# Side chains at the interface between a minibinder and an acyl-homoserine-lactone synthase

The target was an acyl-homoserine-lactone synthase from Betaproteobacteria, a type of enzyme that makes quorum-sensing signals.

Target sequence: MNATITIGAQKHFDLDVLADMYRLRAKVFGERMGWEVAILSGMEIDGYDALSPHYLLVHDEKNTLCGCWRLLPTVGPYMLRDTFGQLLHGQSAPSSPDVWELSRFAIVSPTKGGFGFAALVLDTMREVVRFADRMGIARYVTVTTTAVERMLRMAGIETHRFGPPIRIGVENAVGLTIELGAQTHQALFEQVEEAH

Starting minibinder, 87 residues: SDEEEDLNLLKKFLSLMDEFAKLIKEVKEEAEKTGDDAEVELSYSFTYKSSKIIYKFRHVFEVKNGEFRYKVYFFKDGKKVKFLQGI

Co-folded model of the target and the binder:
């Protein structure tokens, strides 16, 4: 019902919490989605996890981990530029303290019917935007799927593609900017009193 | 215990990566100062539990023509996994 969403630097999380997140990533990306990813002892870890990223973690009311997102500053190495540069379609990669990358998005809904899932995704998006406001982040970039892009746009978040999707493995992948201006803030934080 | 071994493996991984992050910072700063190309590589291997499978990561950070590139390669029993295709 009510999830706890925590964002922190890698060092702020206990090792068992990090292991749970890497196990969630292995289950979601390797097992369910069939991505060809590096799995070490049931944990999905890649080289970007070695760069001391920030993580967003979602725990349900029973304190079970059910979601994650990874955040990397663009002043260091990051996936869109350094692994999936073809998704930039020849455009310059951001490299600025006020632009961060999101990657490794996963939400596992513990509730049936999808309503709990959508609410959880929306709360996760709110928290990552609140984090950006606290840190002085003006926008995000991401390598993601067209399915996740659709979820962001349905939430009213302003996104722009670097170019057309490219198939990578089993996914149609796209590089996006996520603008954190008025459109995104209005969509996420201004309640509209309409019938839902 | 198996969970304790998992956590020790993760702790070792994160410790090695802290050292690599320091090297990356040094290489980046020197390359920006000199304008020269540069490269640093870290490779490490794990054998875990009663598994006889050897896992290896090879991390390469390079500066070429003023551009930073980072690549990671994963090997399972000496064979390179063709793509790290996680998004």
């Amino acid at each position: 019902m009510n999830a706890t969403i925590t964002i922190g630097a890698q060092k702020h999380f206990d090792l068992d919490v990090l292991a749970d997140m890497y196990r969630l990533r292995a289950k979601v990306f390797g097992e369910r989605m069939g991505w060809e990813v590096a799995i070490l002892s049931g944990m999905e870890i890649d080289g970007y996890d070695a760069l001391s990223p920030h993580y967003l973690l979602v725990h349900d009311e029973k304190n079970t981990l059910c979601g994650c997102w990874r955040l990397l500053p663009t002043v260091g190495p990051y996936m869109l530029r350094d692994t999936f540069g073809q998704l930039l379609h020849g455009q310059s990669a951001p490299s600025s303290p006020d632009v961060w990358e999101l990657s490794r998005f996963a939400i596992v809904s513990p509730t049936k019917g999808g309503f709990g899932f959508a609410a959880l995704v929306l709360d996760t998006m709110r928290e990552v935007v609140r984090f950006a406001d606290r840190m002085g982040i003006a926008r995000y970039v991401t390598v993601t799927t067209t399915a996740v892009e659709r979820m962001l746009r349905m939430a009213g978040i302003e996104t722009h593609r670097f170019g057309p999707p490219i198939r990578i493995g089993v996914e149609n992948a796209v590089g996006l900017t996520i603008e954190l201006g008025a459109q995104t803030h209005q969509a996420l934080f201004e309640q509209v009193e309409e019938a839902h | 215990s198996d969970e304790e071994e998992d956590l020790n493996l993760l702790k070792k991984f994160l410790s090695l990566m802290d050292e690599f992050a320091k090297l990356i910072k040094e290489v980046k700063e020197e390359a920006e100062k000199t304008g020269d190309d540069a490269e640093v590589e870290l490779s490490y291997s794990f054998t875990y539990k009663s598994s006889k499978i050897i896992y290896k990561f090879r991390h390469v950070f390079e500066v070429k023509n003023g551009e930073f590139r980072y690549k990671v390669y994963f090997f399972k029993d000496g064979k390179k996994v063709k793509f790290l295709q996680g998004i």

The site combined helices, loops and strands. The binder's first helix lay against target L15, A19, Y22 and R23, its strands covered the target stretch from A38 to L51 and reached P77, and its tail ended at target T144. Every structure and outcome here was computed, not measured in an assay.

Each design was made from the best one so far, called the parent sequence. Mutated positions always belong to the binder.

## 1. L to P at position 10

In the binder's first helix, L10 rested against target L15, L18, A19 and Y22. With proline there, the design likely ranked below the parent sequence as a binder. No reliable pose emerged. Proline lacks a backbone NH, so it probably disturbed the helix as well as removing leucine's nonpolar bulk.

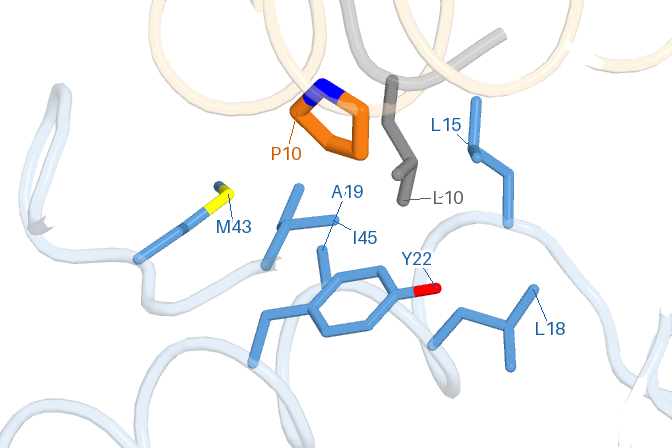
L to P at position 10 near target L15, L18, A19 and Y22, with the old side chain gray, the new one orange and target residues blue. In every panel, a dashed line is a polar contact in that particular model; a bond that most other predictions lack is treated as absent in the text.

## 2. F to W at position 46

F46, on the first strand, touched target L40. The tryptophan variant was predicted to be neither stronger nor weaker than the parent sequence and was not kept. W46 still touched only L40, while binder I87 gained target F84. The larger ring apparently found nothing more to cover.

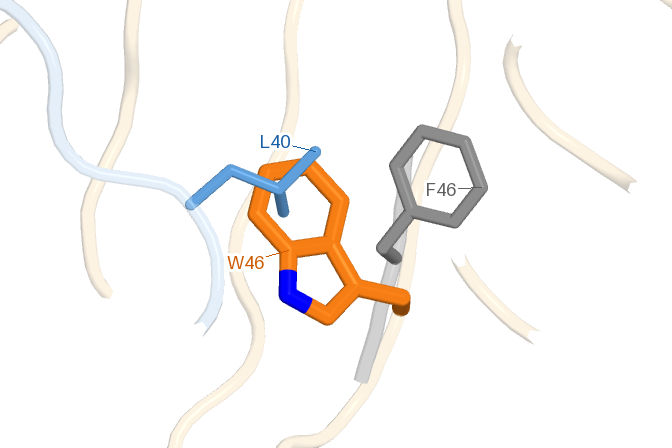
F to W at position 46, beside target L40.

## 3. K to M at position 11 and I to V at position 87

Helical K11 lay against target L15, and terminal I87 against target T144. The predicted effect of the pair was to reduce binding. The binder could not be placed with confidence, so no contacts explained the loss or showed which mutation caused it.

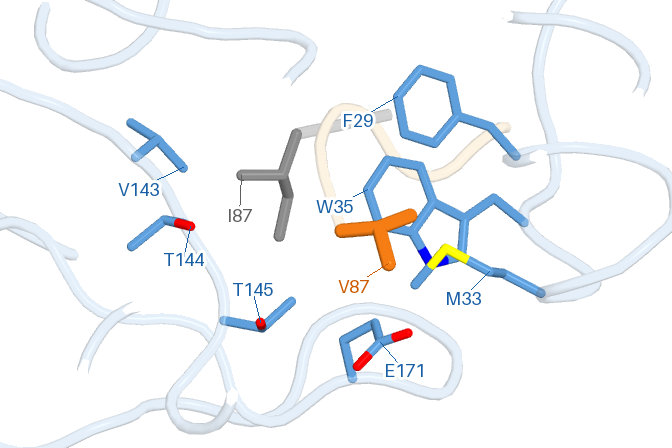
I to V at position 87, with the variant laid onto the parent's pose near target W35, V143, T144 and T145.

## 4. L to F at position 7 and K to E at position 71

L7 in the helix contacted target L15 and D16, while K71 on the third strand only grazed target D82. The takeaway was that predicted binding deteriorated. The pose was left uncertain. A glutamate near D82 might have been repelled, but the two mutations were not separated here.

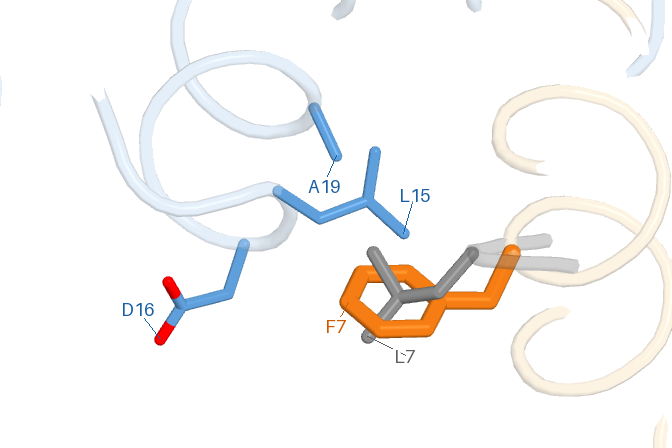
L to F at position 7, with target L15, D16 and A19.

## 5. L to K at position 84 and G to L at position 86

Both tail residues made only glancing contacts, L84 with target E36, V37 and F84, and G86 with target W35 and R104. With both mutations, the binder likely ranked alongside the parent sequence, which stayed in place.

K84 met target W35. L86 reached target F29, M33, V37, E44 and R104, and its backbone hydrogen-bonded to R104. However, the pose shifted, with binder Y70 leaving target P77 and binder V72 leaving target G47. Gains and losses may have cancelled.

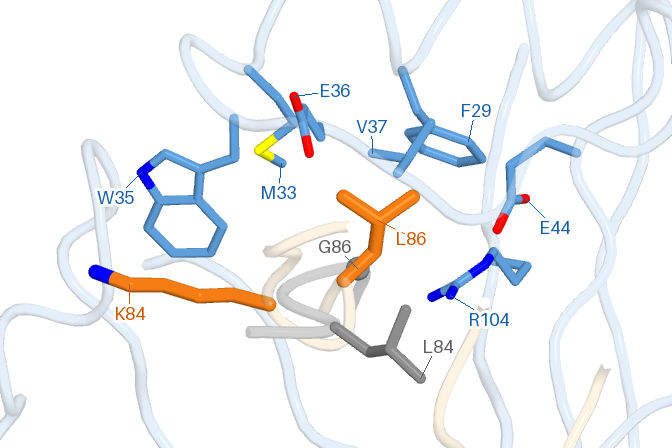
L to K at position 84 and G to L at position 86, among target F29, M33, W35, V37 and R104.

## 6. Y to K at position 48 and I to F at position 87

Binder Y48, on the first strand, leaned on target S41, and I87 touched target T144. The variant carrying both mutations was predicted to be by far the stronger binder, and it became the parent sequence.

K48 hydrogen-bonded to S41. F87 settled among target W35, F84, V143, T144, T145, E171 and A173, with a backbone-to-backbone hydrogen bond to target R104. A broad ring plausibly filled this partly nonpolar pocket better than isoleucine, although the lysine may also have contributed.

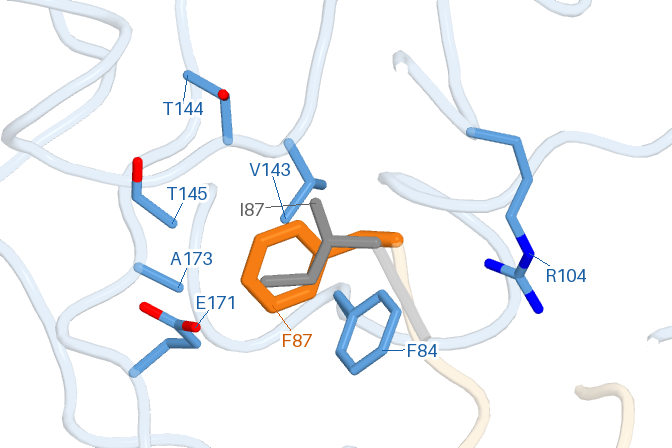
I to F at position 87, with target F84, R104, V143, T144, T145, E171 and A173.

## 7. L to S at position 7 and K to R at position 11

L7 and K11, one helical turn apart, both touched target L15. What these mutations did to modelled binding was reduce it. R11 kept the contact, but S7 hardly reached L15, and binder E3 and D6 lost their salt bridges to target R23. A small polar serine may have loosened this end of the helix, though arginine's part was not isolated.

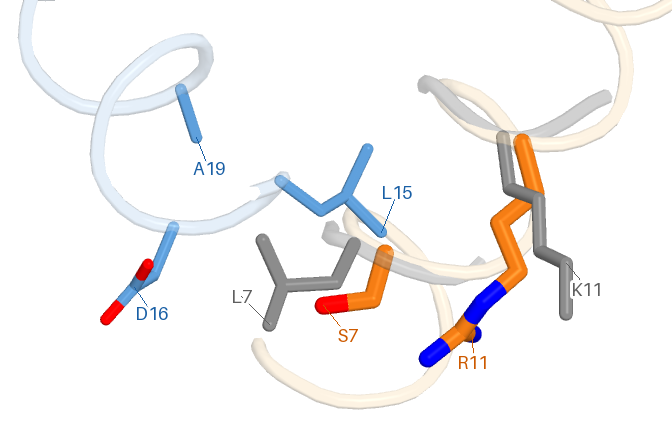
L to S at position 7 and K to R at position 11, near target L15, D16 and A19.

## 8. E to D at position 3 and V to W at position 72

E3 in the helix formed a salt bridge with target R23, while V72 on the third strand had no consistent partner in this parent. The takeaway was that predicted binding improved greatly, and both mutations were carried forward.

D3 preserved the salt bridge. W72 spread across target A38, D46 and G47, and neighboring binder F74 gained target I39 and L40. Small residues such as alanine and glycine leave shallow surfaces that a flat ring can cover. This was a plausible source of the gain, although tryptophan was never tested alone.

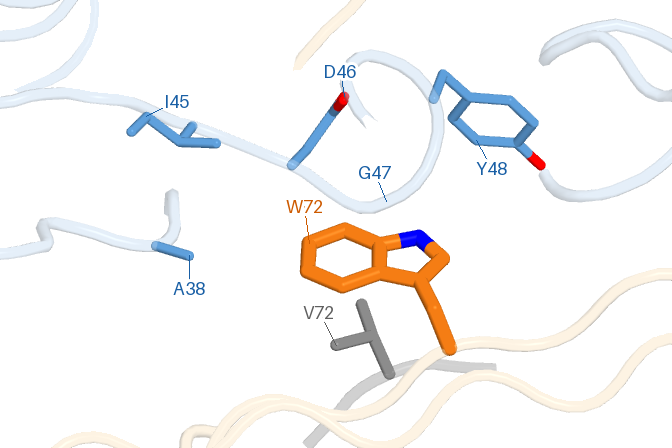
V to W at position 72, with target A38, I45, D46, G47 and Y48.

## 9. W to Q at position 72 and F to Y at position 74

W72 covered target A38, D46 and G47, and F74 covered target A38, I39 and L40. With these replacements, the binder likely ranked level with the parent sequence, and neither was retained.

Q72 touched D46 and hydrogen-bonded to the backbone of G47. Y74 kept A38 and I39 and bonded to the latter's backbone. These polar contacts may have offset the lost ring surface, suggesting more than one way to satisfy this patch.

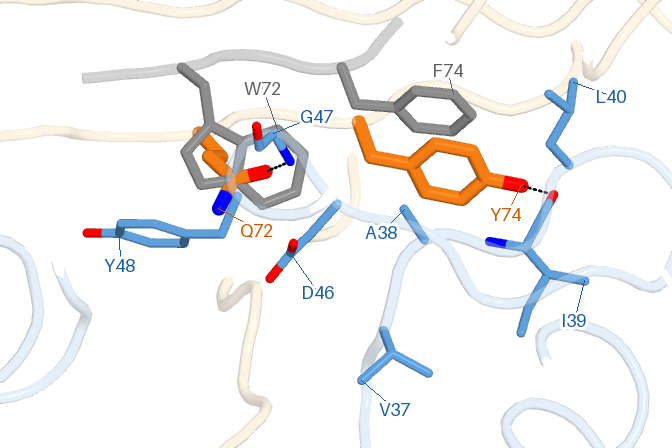
W to Q at position 72 and F to Y at position 74, with target A38, I39, L40, D46 and G47.

## 10. Y to I at position 70 and W to H at position 72

Y70, on the third strand, hydrogen-bonded to the backbone of target G47 and nestled against target G47, Y48, L51, P77 and D82. W72 lay on target A38, D46 and G47. This variant was predicted to be much the weaker binder.

I70 lost the hydrogen bond and its hold on G47 and L51, while H72 touched only target G47 and Y48. Shrinking two neighboring aromatic residues probably left this surface poorly covered.

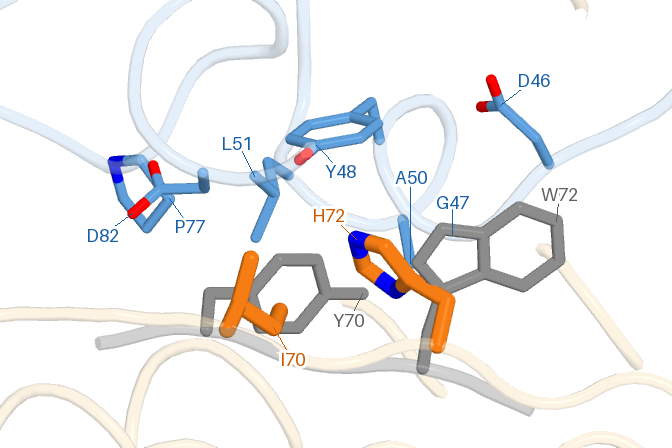
Y to I at position 70 and W to H at position 72, with target G47, Y48, L51, P77 and D82.

## 11. F to L at position 20

F20 in the helix touched target L51. The computed effect of leucine was to improve binding, and this design became the parent sequence. L20 contacted both target A50 and L51, and binder F61 also reached L51, although binder F74 lost target L40. The smaller, more adaptable side chain probably allowed a closer fit around L51.

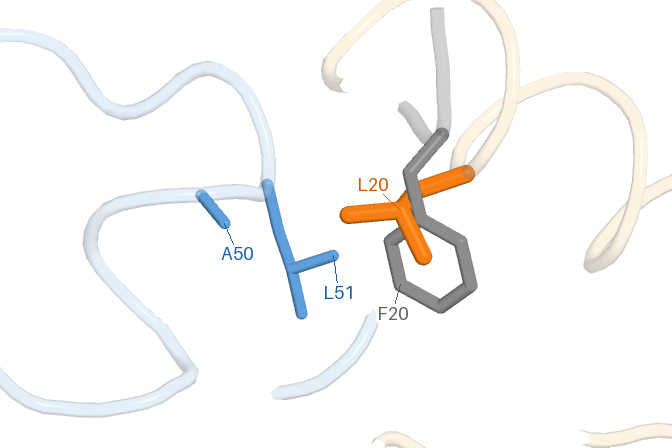
F to L at position 20, beside target A50 and L51.

## 12. M to G at position 17 and L to N at position 84

Helical M17 contacted target Q10, A50 and S52, while L84 in the tail brushed target E36. The takeaway was that expected binding held steady, and the parent sequence was unchanged. G17 only skimmed A50 and S52, and N84 made faint contacts with target E36, F84 and I168. Methionine's contacts seemed dispensable, at least in this pairing.

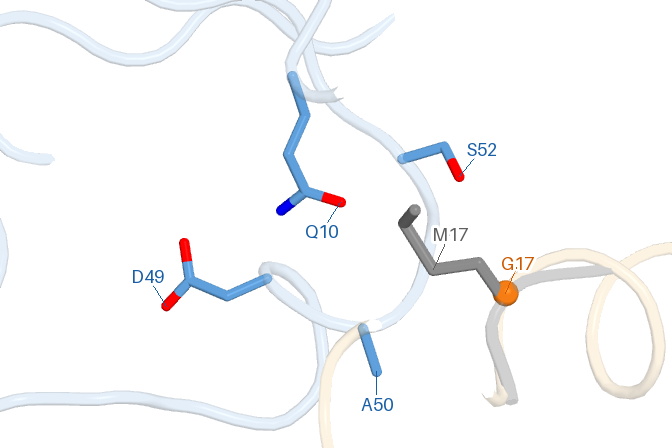
M to G at position 17, with target Q10, D49, A50 and S52.

## 13. F to N at position 83

F83, in the tail, scarcely reached target E36. With asparagine, the binder likely ranked alongside the parent sequence and did not replace it. N83 was just as marginal, though binder Q85 gained a hydrogen bond to the backbone of target G169. A side chain so little engaged probably had little to lose.

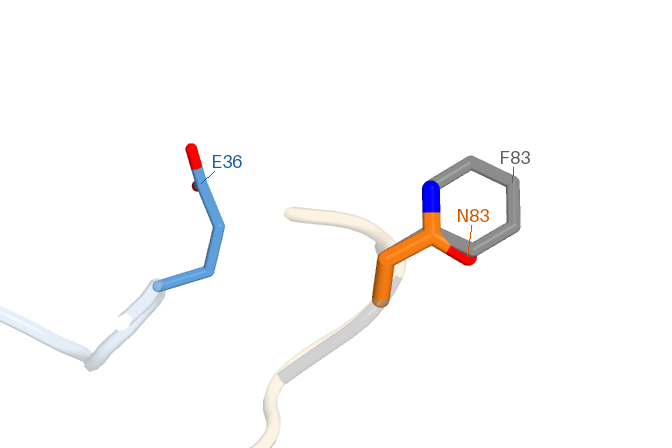
F to N at position 83, near target E36.

## 14. Y to W at position 55

Y55, on the second strand, lay against target L40 and S41 and hydrogen-bonded to the S41 backbone. The tryptophan variant was modelled as neither stronger nor weaker and was set aside. W55 kept both neighbors but bonded to the backbone of target I39 instead. One aromatic hydrogen-bond donor apparently stood in for another.

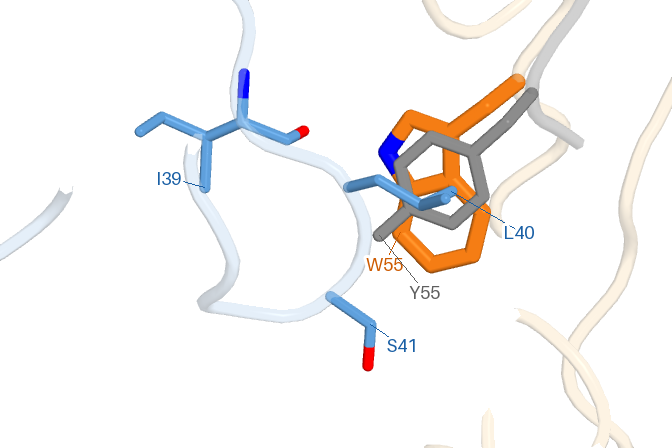
Y to W at position 55, with target I39, L40 and S41.

## 15. Y to D at position 70 and F to M at position 74

Y70 contacted target G47, Y48, L51, P77 and D82, hydrogen-bonding to the first and last, while F74 touched target A38 and I39. What the pair did to predicted binding was reduce it sharply.

D70 retained only P77, whereas M74 still found target A38 and L40. Binder L20 also lost target L51. A short acid seemed a poor match for a partly nonpolar patch bordered by target D82, though methionine may have added to the loss.

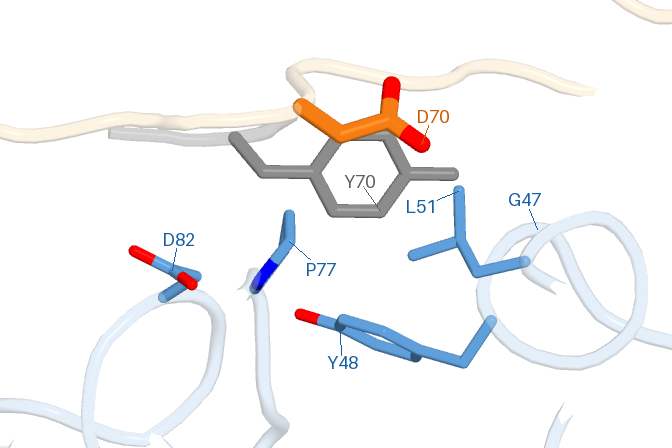
Y to D at position 70, with target G47, Y48, L51, P77 and D82.

## 16. L to F at positions 7 and 84

L7 sat against target L15 and D16, and L84 grazed target E36. The takeaway was that computed binding held steady, so neither mutation was kept. F7 added target A19, and binder F84 rested more fully on E36. Phenylalanine could therefore fit at position 7. This hinted that the glutamate was the problem in design 4, although the parent sequences differed.

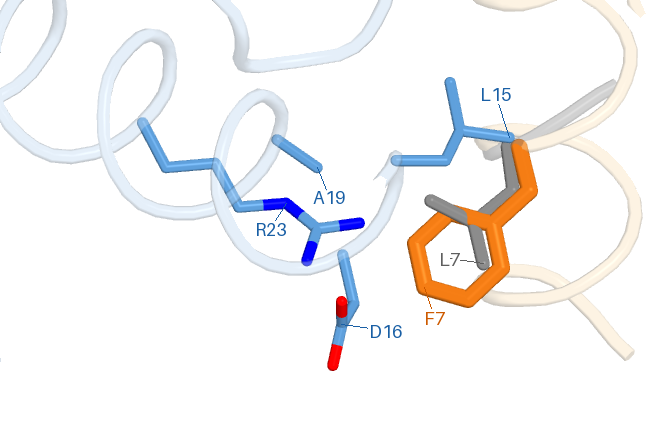
L to F at position 7, with target L15, D16, A19 and R23.

## 17. L to Y at position 10 and Y to N at position 70

L10 sat among target L15, L18, A19, Y22 and M43, and Y70 spanned target G47, Y48, L51, P77 and D82. With both mutations, the binder likely ranked far below the parent sequence.

Y10 traded A19 for target I45, while N70 kept only P77. Binder D3 and D6 lost their salt bridges to target R23. The bulkier Y10 may have displaced the helix while the short N70 left its patch uncovered.

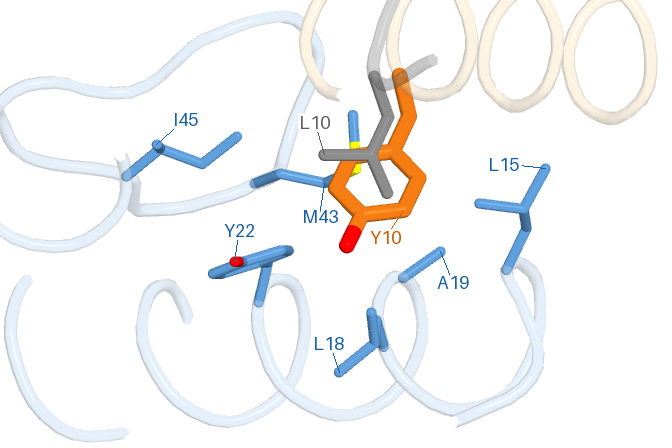
L to Y at position 10, among target L15, L18, A19, Y22, M43 and I45.

## 18. L to Q at position 10 and G to P at position 86

L10 occupied the same nonpolar cluster, and the backbone of G86 hydrogen-bonded to target R104. The resulting variant was predicted to be a far weaker binder.

Q10 kept only target M43 from the cluster and hydrogen-bonded instead to target R23 and the S41 backbone. Both salt bridges to R23 vanished. P86 touched target F84 and A173 but lacked the R104 bond. The new contacts probably could not repay these losses, though each mutation's share remained unknown.

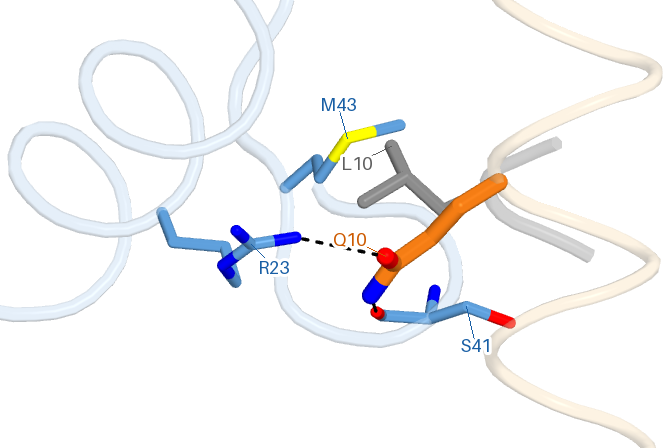
L to Q at position 10, with the old binder laid onto the new pose near target R23, S41 and M43.

## The best design and what the target favored

Design 11 was the best overall, with a confidently modelled interface and far better predicted binding than the start. It carried E to D at position 3, F to L at position 20, Y to K at position 48, V to W at position 72 and I to F at position 87.

Final sequence: SDDEEDLNLLKKFLSLMDELAKLIKEVKEEAEKTGDDAEVELSYSFTKKSSKIIYKFRHVFEVKNGEFRYKWYFFKDGKKVKFLQGF

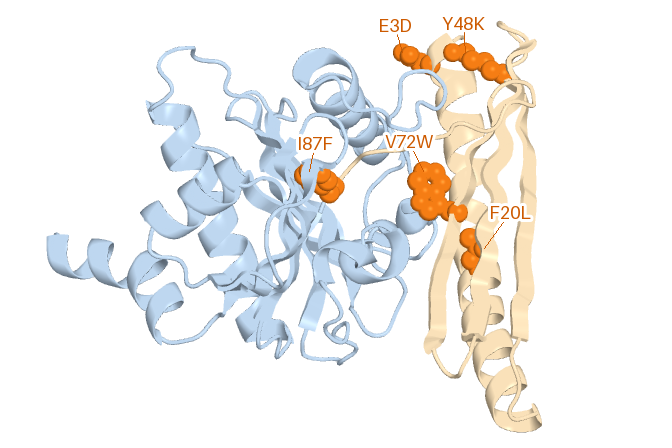
The final complex, with the target pale blue, the binder pale orange and side chains that differ from the start as orange spheres.

Along the binder's helix, the predictions favored leucine at position 10 for the nonpolar cluster around target L18 and Y22, a sizeable hydrophobic residue at 7, and acids at 3 and 6 facing target R23. Leucine at 20, against target A50 and L51, was the only gain traced to a single mutation.

On the strands, they favored tyrosine at 70, combining a broad ring with a hydrogen bond to target G47. Every design replacing it fared far worse, though each carried a second mutation. Positions 72 and 74 accepted either tryptophan with phenylalanine or glutamine with tyrosine. In the tail, the favored design put phenylalanine at 87 in the pocket beside target W35 and T144, a mutation that arrived with lysine at 48.

Larger rings at 46 and 55 brought no predicted benefit, and positions 17, 83 and 84 tolerated the changes tried. The predictions argued against proline at 10 and, on the evidence of paired mutations, against glutamine or tyrosine at 10, serine at 7, and smaller, nonaromatic side chains at 70.